# Design review: a minibinder against THEM4

The target is acyl-coenzyme A thioesterase THEM4.

Target sequence: MKKISNPYKKMAGYQCFGCAPHNHNGLQMSFAMDGEYMVSEWEPKDYFQGYYNVLHGGIQATLMDEIASWLVQVKLKTAGVTSTMNVRYKKPVSIDKGIIRLRAKLTGQHRNLAEIHVELFGPENELCAESDFVYFTYSREVAVKRLHYPDYEEFFEE

Starting binder sequence: QTELQRVLEQFNGMIDVLRVDDSNTPAARDRARKAKSFFSRYAARLDATGLSSRQRVDLFFDLFNQLAVLSDAELDAWLARND

Co-folded model of the target and the binder:
């Protein structure tokens, strides 16, 4: 398992809701590669609840979108945006039972389109939600020029 | 509805990200509008060919990727020549 650094954290003004480590109002996700999977462990906080003590479905979708974006960036070595996301909720996720786990894998790729499957596991390793994404990827030149895509090696520094 | 048309519809916001997001000026919005119109006409021409669905989508992405790297001035000039 290979830990992934967040090279965007050094940019002035960087406040990504999903993954900026210094954005205390955000999700502050971190990531690692494990074989073909991008993986993330994440601890819910009570202010992310929807119904009492249940992790809000929209937060679950945001977590899944963020890990899909990080898979594109590290595995496909470019940046992209979500084109479509289909989320299926299977079981509620308790806010107060400990860390949850996500994993994402590439399931198809053609030109600027990447298909990604994401799974979200609750505190007892139960499959609570899953999703299928189509990401629209840019060429690396465009990603660097317009989306601030870093030197690839920076994902593995520290 | 063809595969290329579905791909084009999913792209509605992407041209804005590439061209309007930087400055969000009237000129940038007009440029984005012209580019969207061009890609729509280009997609229609490709759908009228005898090429396979995959070949048509590949040609669309080839053109999109070429134009996406152009500066604003280069894109304006290109659109003026090809619109």
């Amino acid at each position: 398992m290979k830990k992934i650094s967040n090279p965007y954290k050094k940019m002035a003004g960087y406040q990504c809701f999903g993954c900026a480590p210094h954005n205390h109002n955000g999700l502050q996700m971190s990531f690692a590669m494990d074989g073909e999977y991008m993986v993330s462990e994440w601890e819910p906080k009570d202010y992310f609840q929807g119904y009492y003590n249940v992790l809000h479905g929209g937060i679950q979708a945001t977590l899944m979108d963020e890990i899909a974006s990080w898979l594109v960036q590290v595995k496909l070595k470019t940046a992209g945006v979500t084109s479509t996301m289909n989320v299926r909720y299977k079981k509620p996720v308790s806010i107060d039972k400990g860390i949850i786990r996500l994993r994402a894998k590439l399931t198809g790729q053609h030109r600027n389109l990447a298909e990604i499957h994401v799974e979200l596991f609750g505190p007892e390793n139960e499959l609570c939600a899953e999703s299928d994404f189509v990401y629209f990827t840019y060429s690396r030149e465009v990603a660097v020029k317009r989306l601030h895509y870093p030197d690839y090696e920076e994902f593995f520094e520290e | 509805q063809t595969e290329l048309q579905r791909v084009l519809e999913q792209f509605n916001g992407m041209i804005d990200v590439l061209r309007v997001d930087d400055s969000n000026t009237p000129a940038a919005r007009d440029r984005a509008r012209k580019a969207k119109s061009f890609f729509s006409r280009y997609a229609a021409r490709l759908d009228a060919t005898g090429l396979s669905s995959r070949q048509r989508v590949d040609l669309f992405f080839d053109l999109f990727n070429q134009l996406a790297v152009l500066s604003d001035a280069e894109l304006d000039a290109w659109l003026a020549r090809n619109d």

All structures and binding outcomes described here are computational predictions, not measurements.

## Helices 1 and 3 against the target's strands

The first variant is Q10H+F11A+M14E, in binder helix 1. Q10 grazes target S83 and T84, F11 rests on target F136, and M14 lies against target V81, F136 and Y138. The combination is predicted to be beneficial and becomes the parent sequence. H10 hydrogen-bonds to S83 and reaches target L113 and V134, A11 still meets F136, and E14 keeps methionine's contacts while hydrogen-bonding to Y138. Better coverage of the strands may help, but no single substitution can be credited.

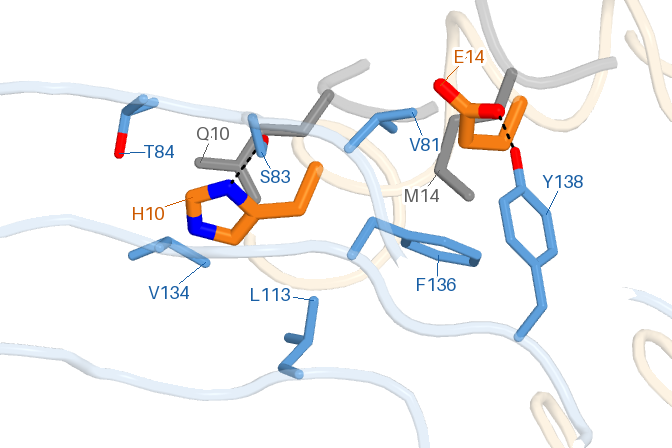
M14E and Q10H near target S83, L113, F136 and Y138, with old side chains gray, new ones orange and target residues blue. These views use one predicted model apiece and draw its polar contacts as dashes; the description keeps to bonds found in a majority of the models.

H10F+D58W+N65D replaces three hydrogen-bonding residues. Binder H10 bonds to target S83, while on helix 3, D58 bonds to target H110 and R111, also forming a salt bridge with the latter, and N65 bonds to target N112. The modelled interaction gets much weaker, and the parent sequence stays. No reliable bound arrangement emerges, so the loss of these polar anchors is only a plausible cause.

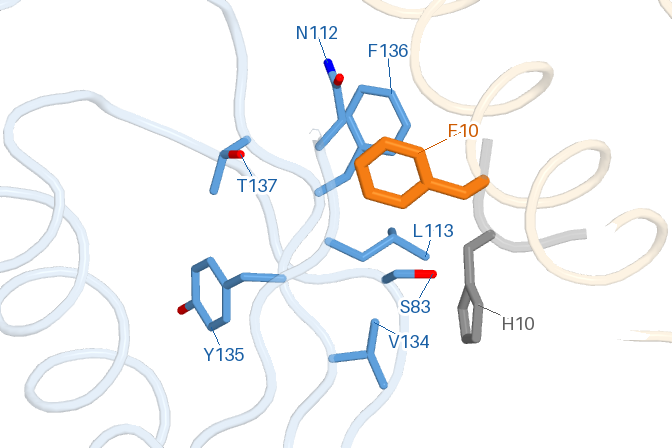
H10F laid onto the parent's pose, near target S83, L113 and V134.

E14A trims the binder glutamate that touches target V81, F136 and Y138 and hydrogen-bonds to Y138. The modelled interaction gets stronger, and the substitution is carried forward. A14 contacts both aromatic residues and makes a backbone hydrogen bond to Y138. Binder V17 now reaches V81, and binder D72 forms a salt bridge with target R146. A methyl group probably lets the helix settle closer without burying a charge.

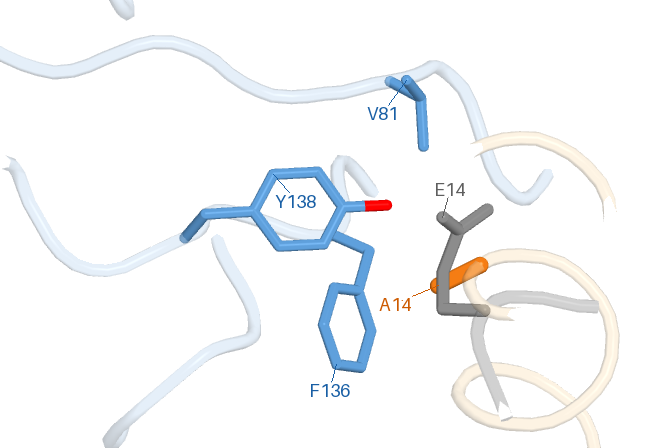
E14A beside target V81, F136 and Y138.

In A11I+F61L+A68R, the two binder alanines only brush the target, at F136 and V142 respectively, whereas F61 nestles among target R111, N112, L113 and F136. This variant is predicted to be strongly deleterious and is dropped. The binder cannot be placed with confidence. Losing the broad ring at 61 or crowding either alanine site could be responsible.

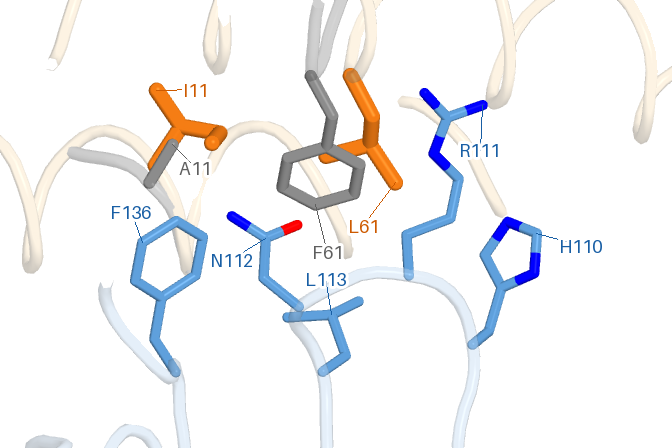
F61L and A11I with target R111, N112, L113 and F136.

A14L enlarges the binder alanine seated against target F136 and Y138. The modelled interaction becomes much weaker, so alanine stays. Leucine touches target V81 and F136 but loses Y138, including the backbone hydrogen bond, and the contacts made by binder V17 and D72 disappear. Although leucine suits a hydrophobic surface, its bulk seems to disturb the seating of the helix.

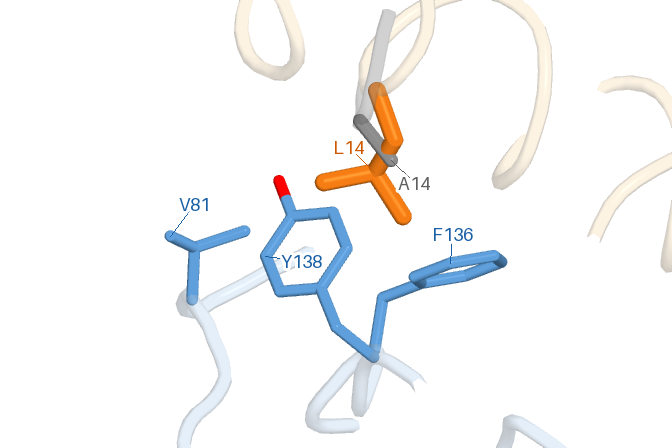
A14L next to target V81, F136 and Y138.

## The rim near target R146 and the adjoining strands

D21S+V57T+D72E alters the binder's periphery: D21 skims target H148, V57 skims target H110, and D72 in helix 4 pairs with target R146. The predicted effect is neutral, leaving the parent sequence in place. S21 has no lasting contact, T57 remains marginal and E72 preserves the salt bridge, which likely explains why little changes.

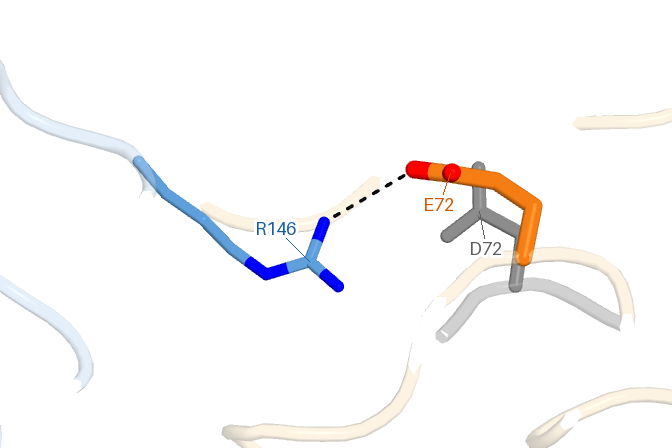
D72E beside target R146.

L18P+D58A+F61P changes binder L18, which leans on target Y138 and R146, along with D58, the partner of target H110 and R111, and F61, which spans target R111 to L113 and F136. The set is predicted to be highly deleterious and is not kept. No dependable complex results. Proline lacks the amide hydrogen that helices rely on, so damage to helices 1 and 3 may compound the loss of side-chain contacts.

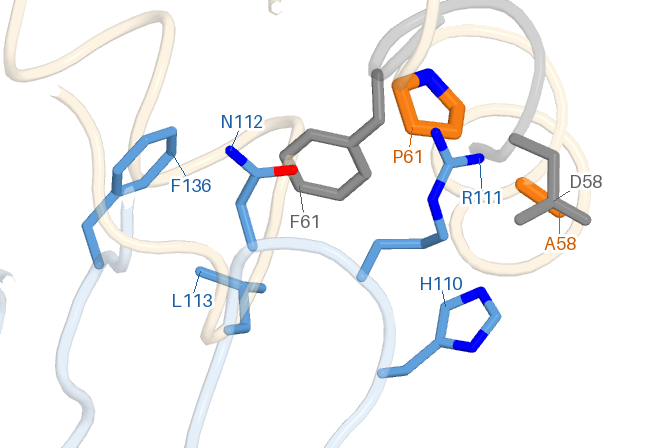
F61P and D58A laid onto the parent's pose, with target H110, R111, L113 and F136.

H10F+A11W+R19W places large aromatics along helix 1. In the parent sequence, H10 contacts target S83, L113 and V134, A11 lightly touches target F136, and R19 sits near the like-charged target R146. The modelled interaction weakens sharply, and the variant is set aside. F10 adds target T84 but gives up the S83 hydrogen bond, W11 lies on F136, and W19 hardly reaches R146. These contacts do not explain so large a drop, though tryptophan may be too bulky at 11.

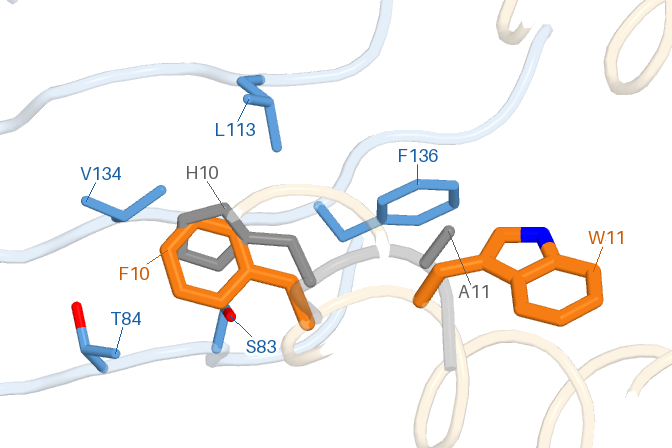
H10F and A11W against target S83, T84, L113, V134 and F136.

R19A+A68L+V69E removes the binder arginine near target R146 and changes helix 3, where A68 grazes target V142 and V69 rests on target E141. Together they are predicted to be neutral and are not adopted. A19 makes no stable contact, and L68 only skims target Y138 and V142. E69 hydrogen-bonds to target S139 but approaches the negative E141, and binder D72 loses its salt bridge. Gains and losses may cancel.

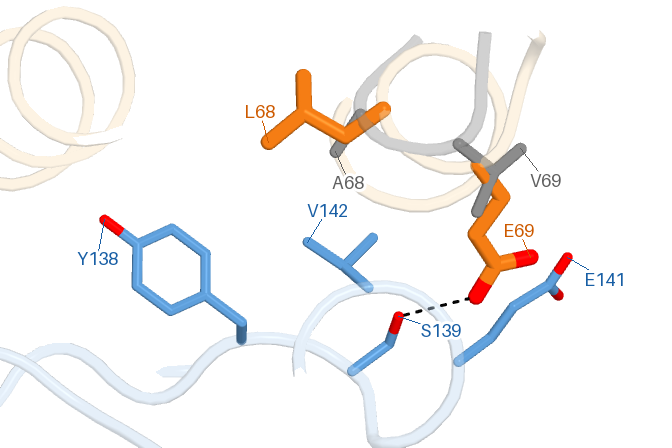
V69E and A68L near target Y138, S139, E141 and V142.

H10F+D21A+V69E replaces the binder histidine bonded to target S83, the aspartate at the edge of target H148 and the valine on target E141. The modelled interaction gets much stronger, making this the parent sequence. F10 covers target S83, T84, L113 and V134, while A21 and E69 make only glancing contacts. Binder L18 gains target L147, and binder D22 forms a salt bridge with target R146, although binder R31 also nears that positive charge. A nonpolar ring on the strands and a closer fit at the rim could both contribute. H10F also appears in two deleterious variants, which suggests that its companions caused those losses.

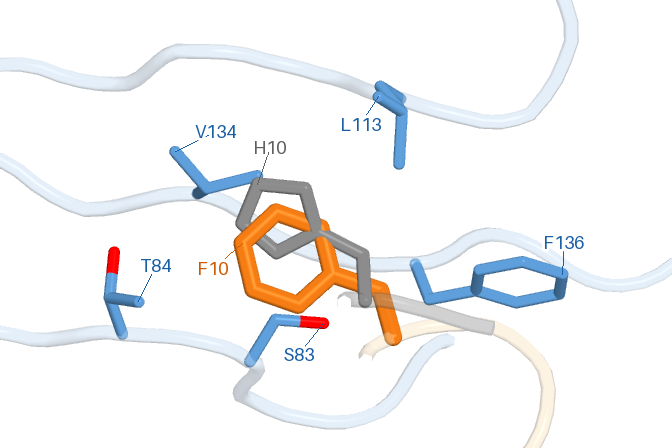
H10F over target S83, T84, L113 and V134.

## The hydrophobic patch around target F136

F10M exchanges the binder ring covering target S83, T84, L113 and V134 for a flexible thioether chain. The modelled interaction is essentially unchanged, and F10 is retained. Methionine keeps S83 and L113, while binder E69 gains a hydrogen bond to target S139 and contact with target E141. An aromatic ring therefore seems dispensable if the side chain is long and nonpolar.

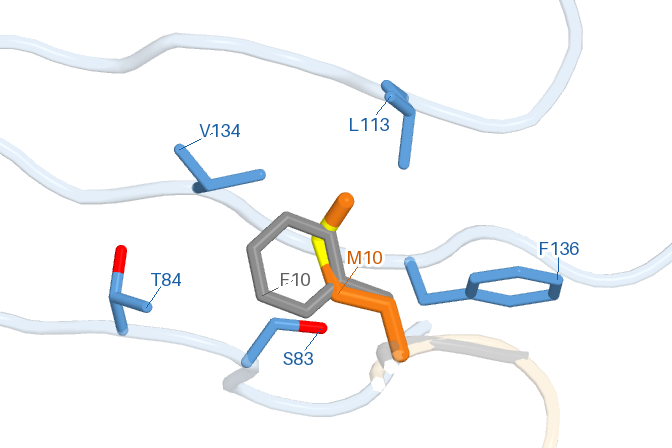
F10M with target S83, T84, L113 and V134.

A14M+F39L+F64M involves binder A14, against target F136 and Y138; F39, in helix 2 with no persistent target contact; and F64, also against F136. The prediction is strongly deleterious, so the parent sequence stands. M14 keeps alanine's contacts, L39 stays off the target and M64 loses F136. The binder shifts, moving F10 from target T84, L113 and V134 toward V81, T82 and F136. Bulk at 14, the missing ring at 64 or altered internal packing could each drive this.

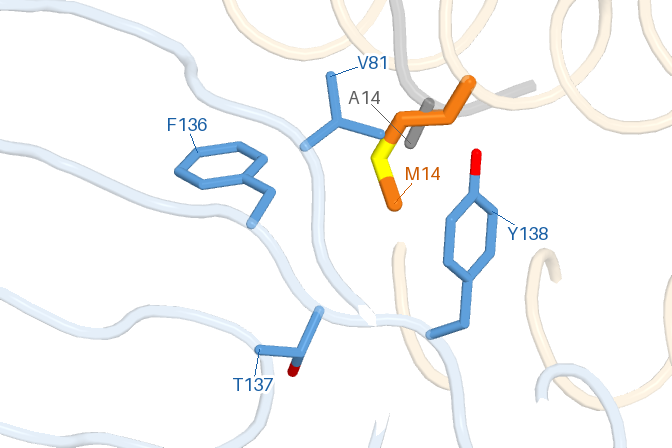
A14M beside target V81, F136 and Y138.

A11L+F64I+A68S changes binder A11 and F64, both touching target F136, and A68, which brushes target S139 and V142. A much weaker modelled interaction rules the variant out. It has no trustworthy bound structure to explain why, but branched side chains may fit around F136 less well than a methyl group and a flat ring.

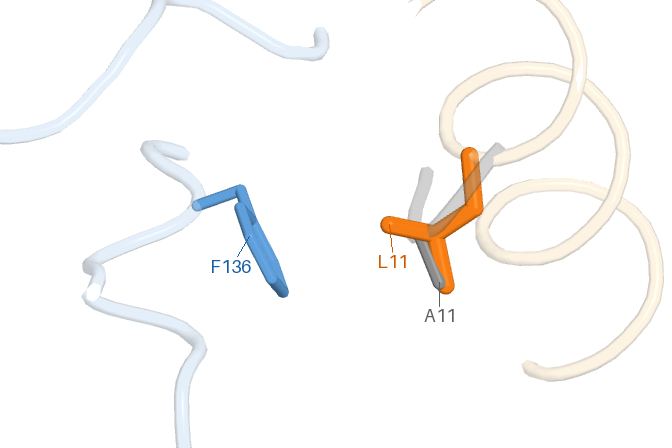
A11L next to target F136.

A14Y puts a phenol ring where the binder's alanine meets target F136 and Y138. It is predicted to be severely deleterious and is not carried forward. Tyrosine touches both residues but loses the backbone hydrogen bond. Binder F10 also leaves target L113 and V134, and binder V17 leaves target V81. As with leucine, extra volume appears to displace helix 1.

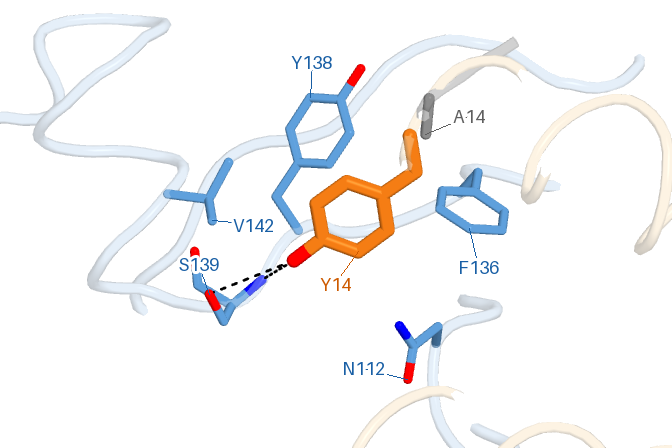
A14Y with the old binder laid onto the new pose, near target N112, F136 and Y138.

F10V shortens the binder side chain that spans target S83, T84, L113 and V134. The modelled interaction gets far weaker, and phenylalanine stays. Valine contacts S83, L113 and target F136 but misses T84 and V134. Binder A11 and F61 both lose F136, although binder E69 gains a hydrogen bond to target S139. Since methionine also misses T84 and V134 yet is tolerated, the likelier problem is that short, branched valine upsets the neighbouring packing.

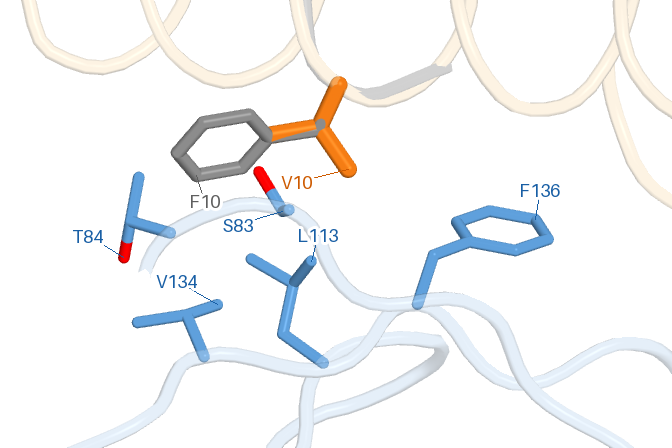
F10V among target S83, T84, L113, V134 and F136.

## The interface as a whole

The best design carries Q10F+F11A+M14A+D21A+V69E relative to the start. Its modelled interaction is much stronger, and its interface is predicted with confidence.

Final binder sequence: QTELQRVLEFANGAIDVLRVADSNTPAARDRARKAKSFFSRYAARLDATGLSSRQRVDLFFDLFNQLAELSDAELDAWLARND

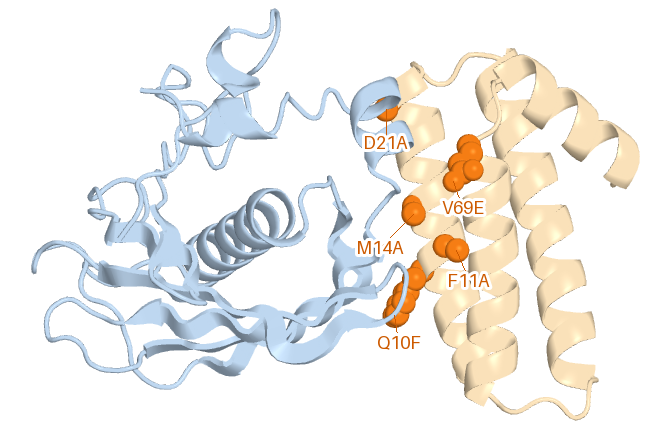
The final complex, with the target pale blue, the binder pale orange and side chains that differ from the start as orange spheres.

On binder helix 1, the predictions favor a large nonpolar residue at 10, phenylalanine or methionine, over target S83 and L113, and alanine at 14 against target F136 and Y138. Single substitutions support both preferences. Alanine also appears suitable at 11, though that evidence comes from combined changes. Binder V17 and L18 extend the hydrophobic contact, and D22 supplies a negative charge for target R146.

On helix 3, the predictions favor keeping aromatic F61 and F64 around target F136, along with the polar contacts: binder R54 and D58 with target H110, D58 and D62 with target R111, and N65 with target N112. None of these positions is tested alone. Peripheral binder positions 19, 21, 57, 69 and 72 seem more tolerant. The changes to avoid are bulky residues at 14 and valine at 10 and, less certainly, large residues at 11, prolines in the contacting helices, and removal of the aromatic or polar anchors on helix 3.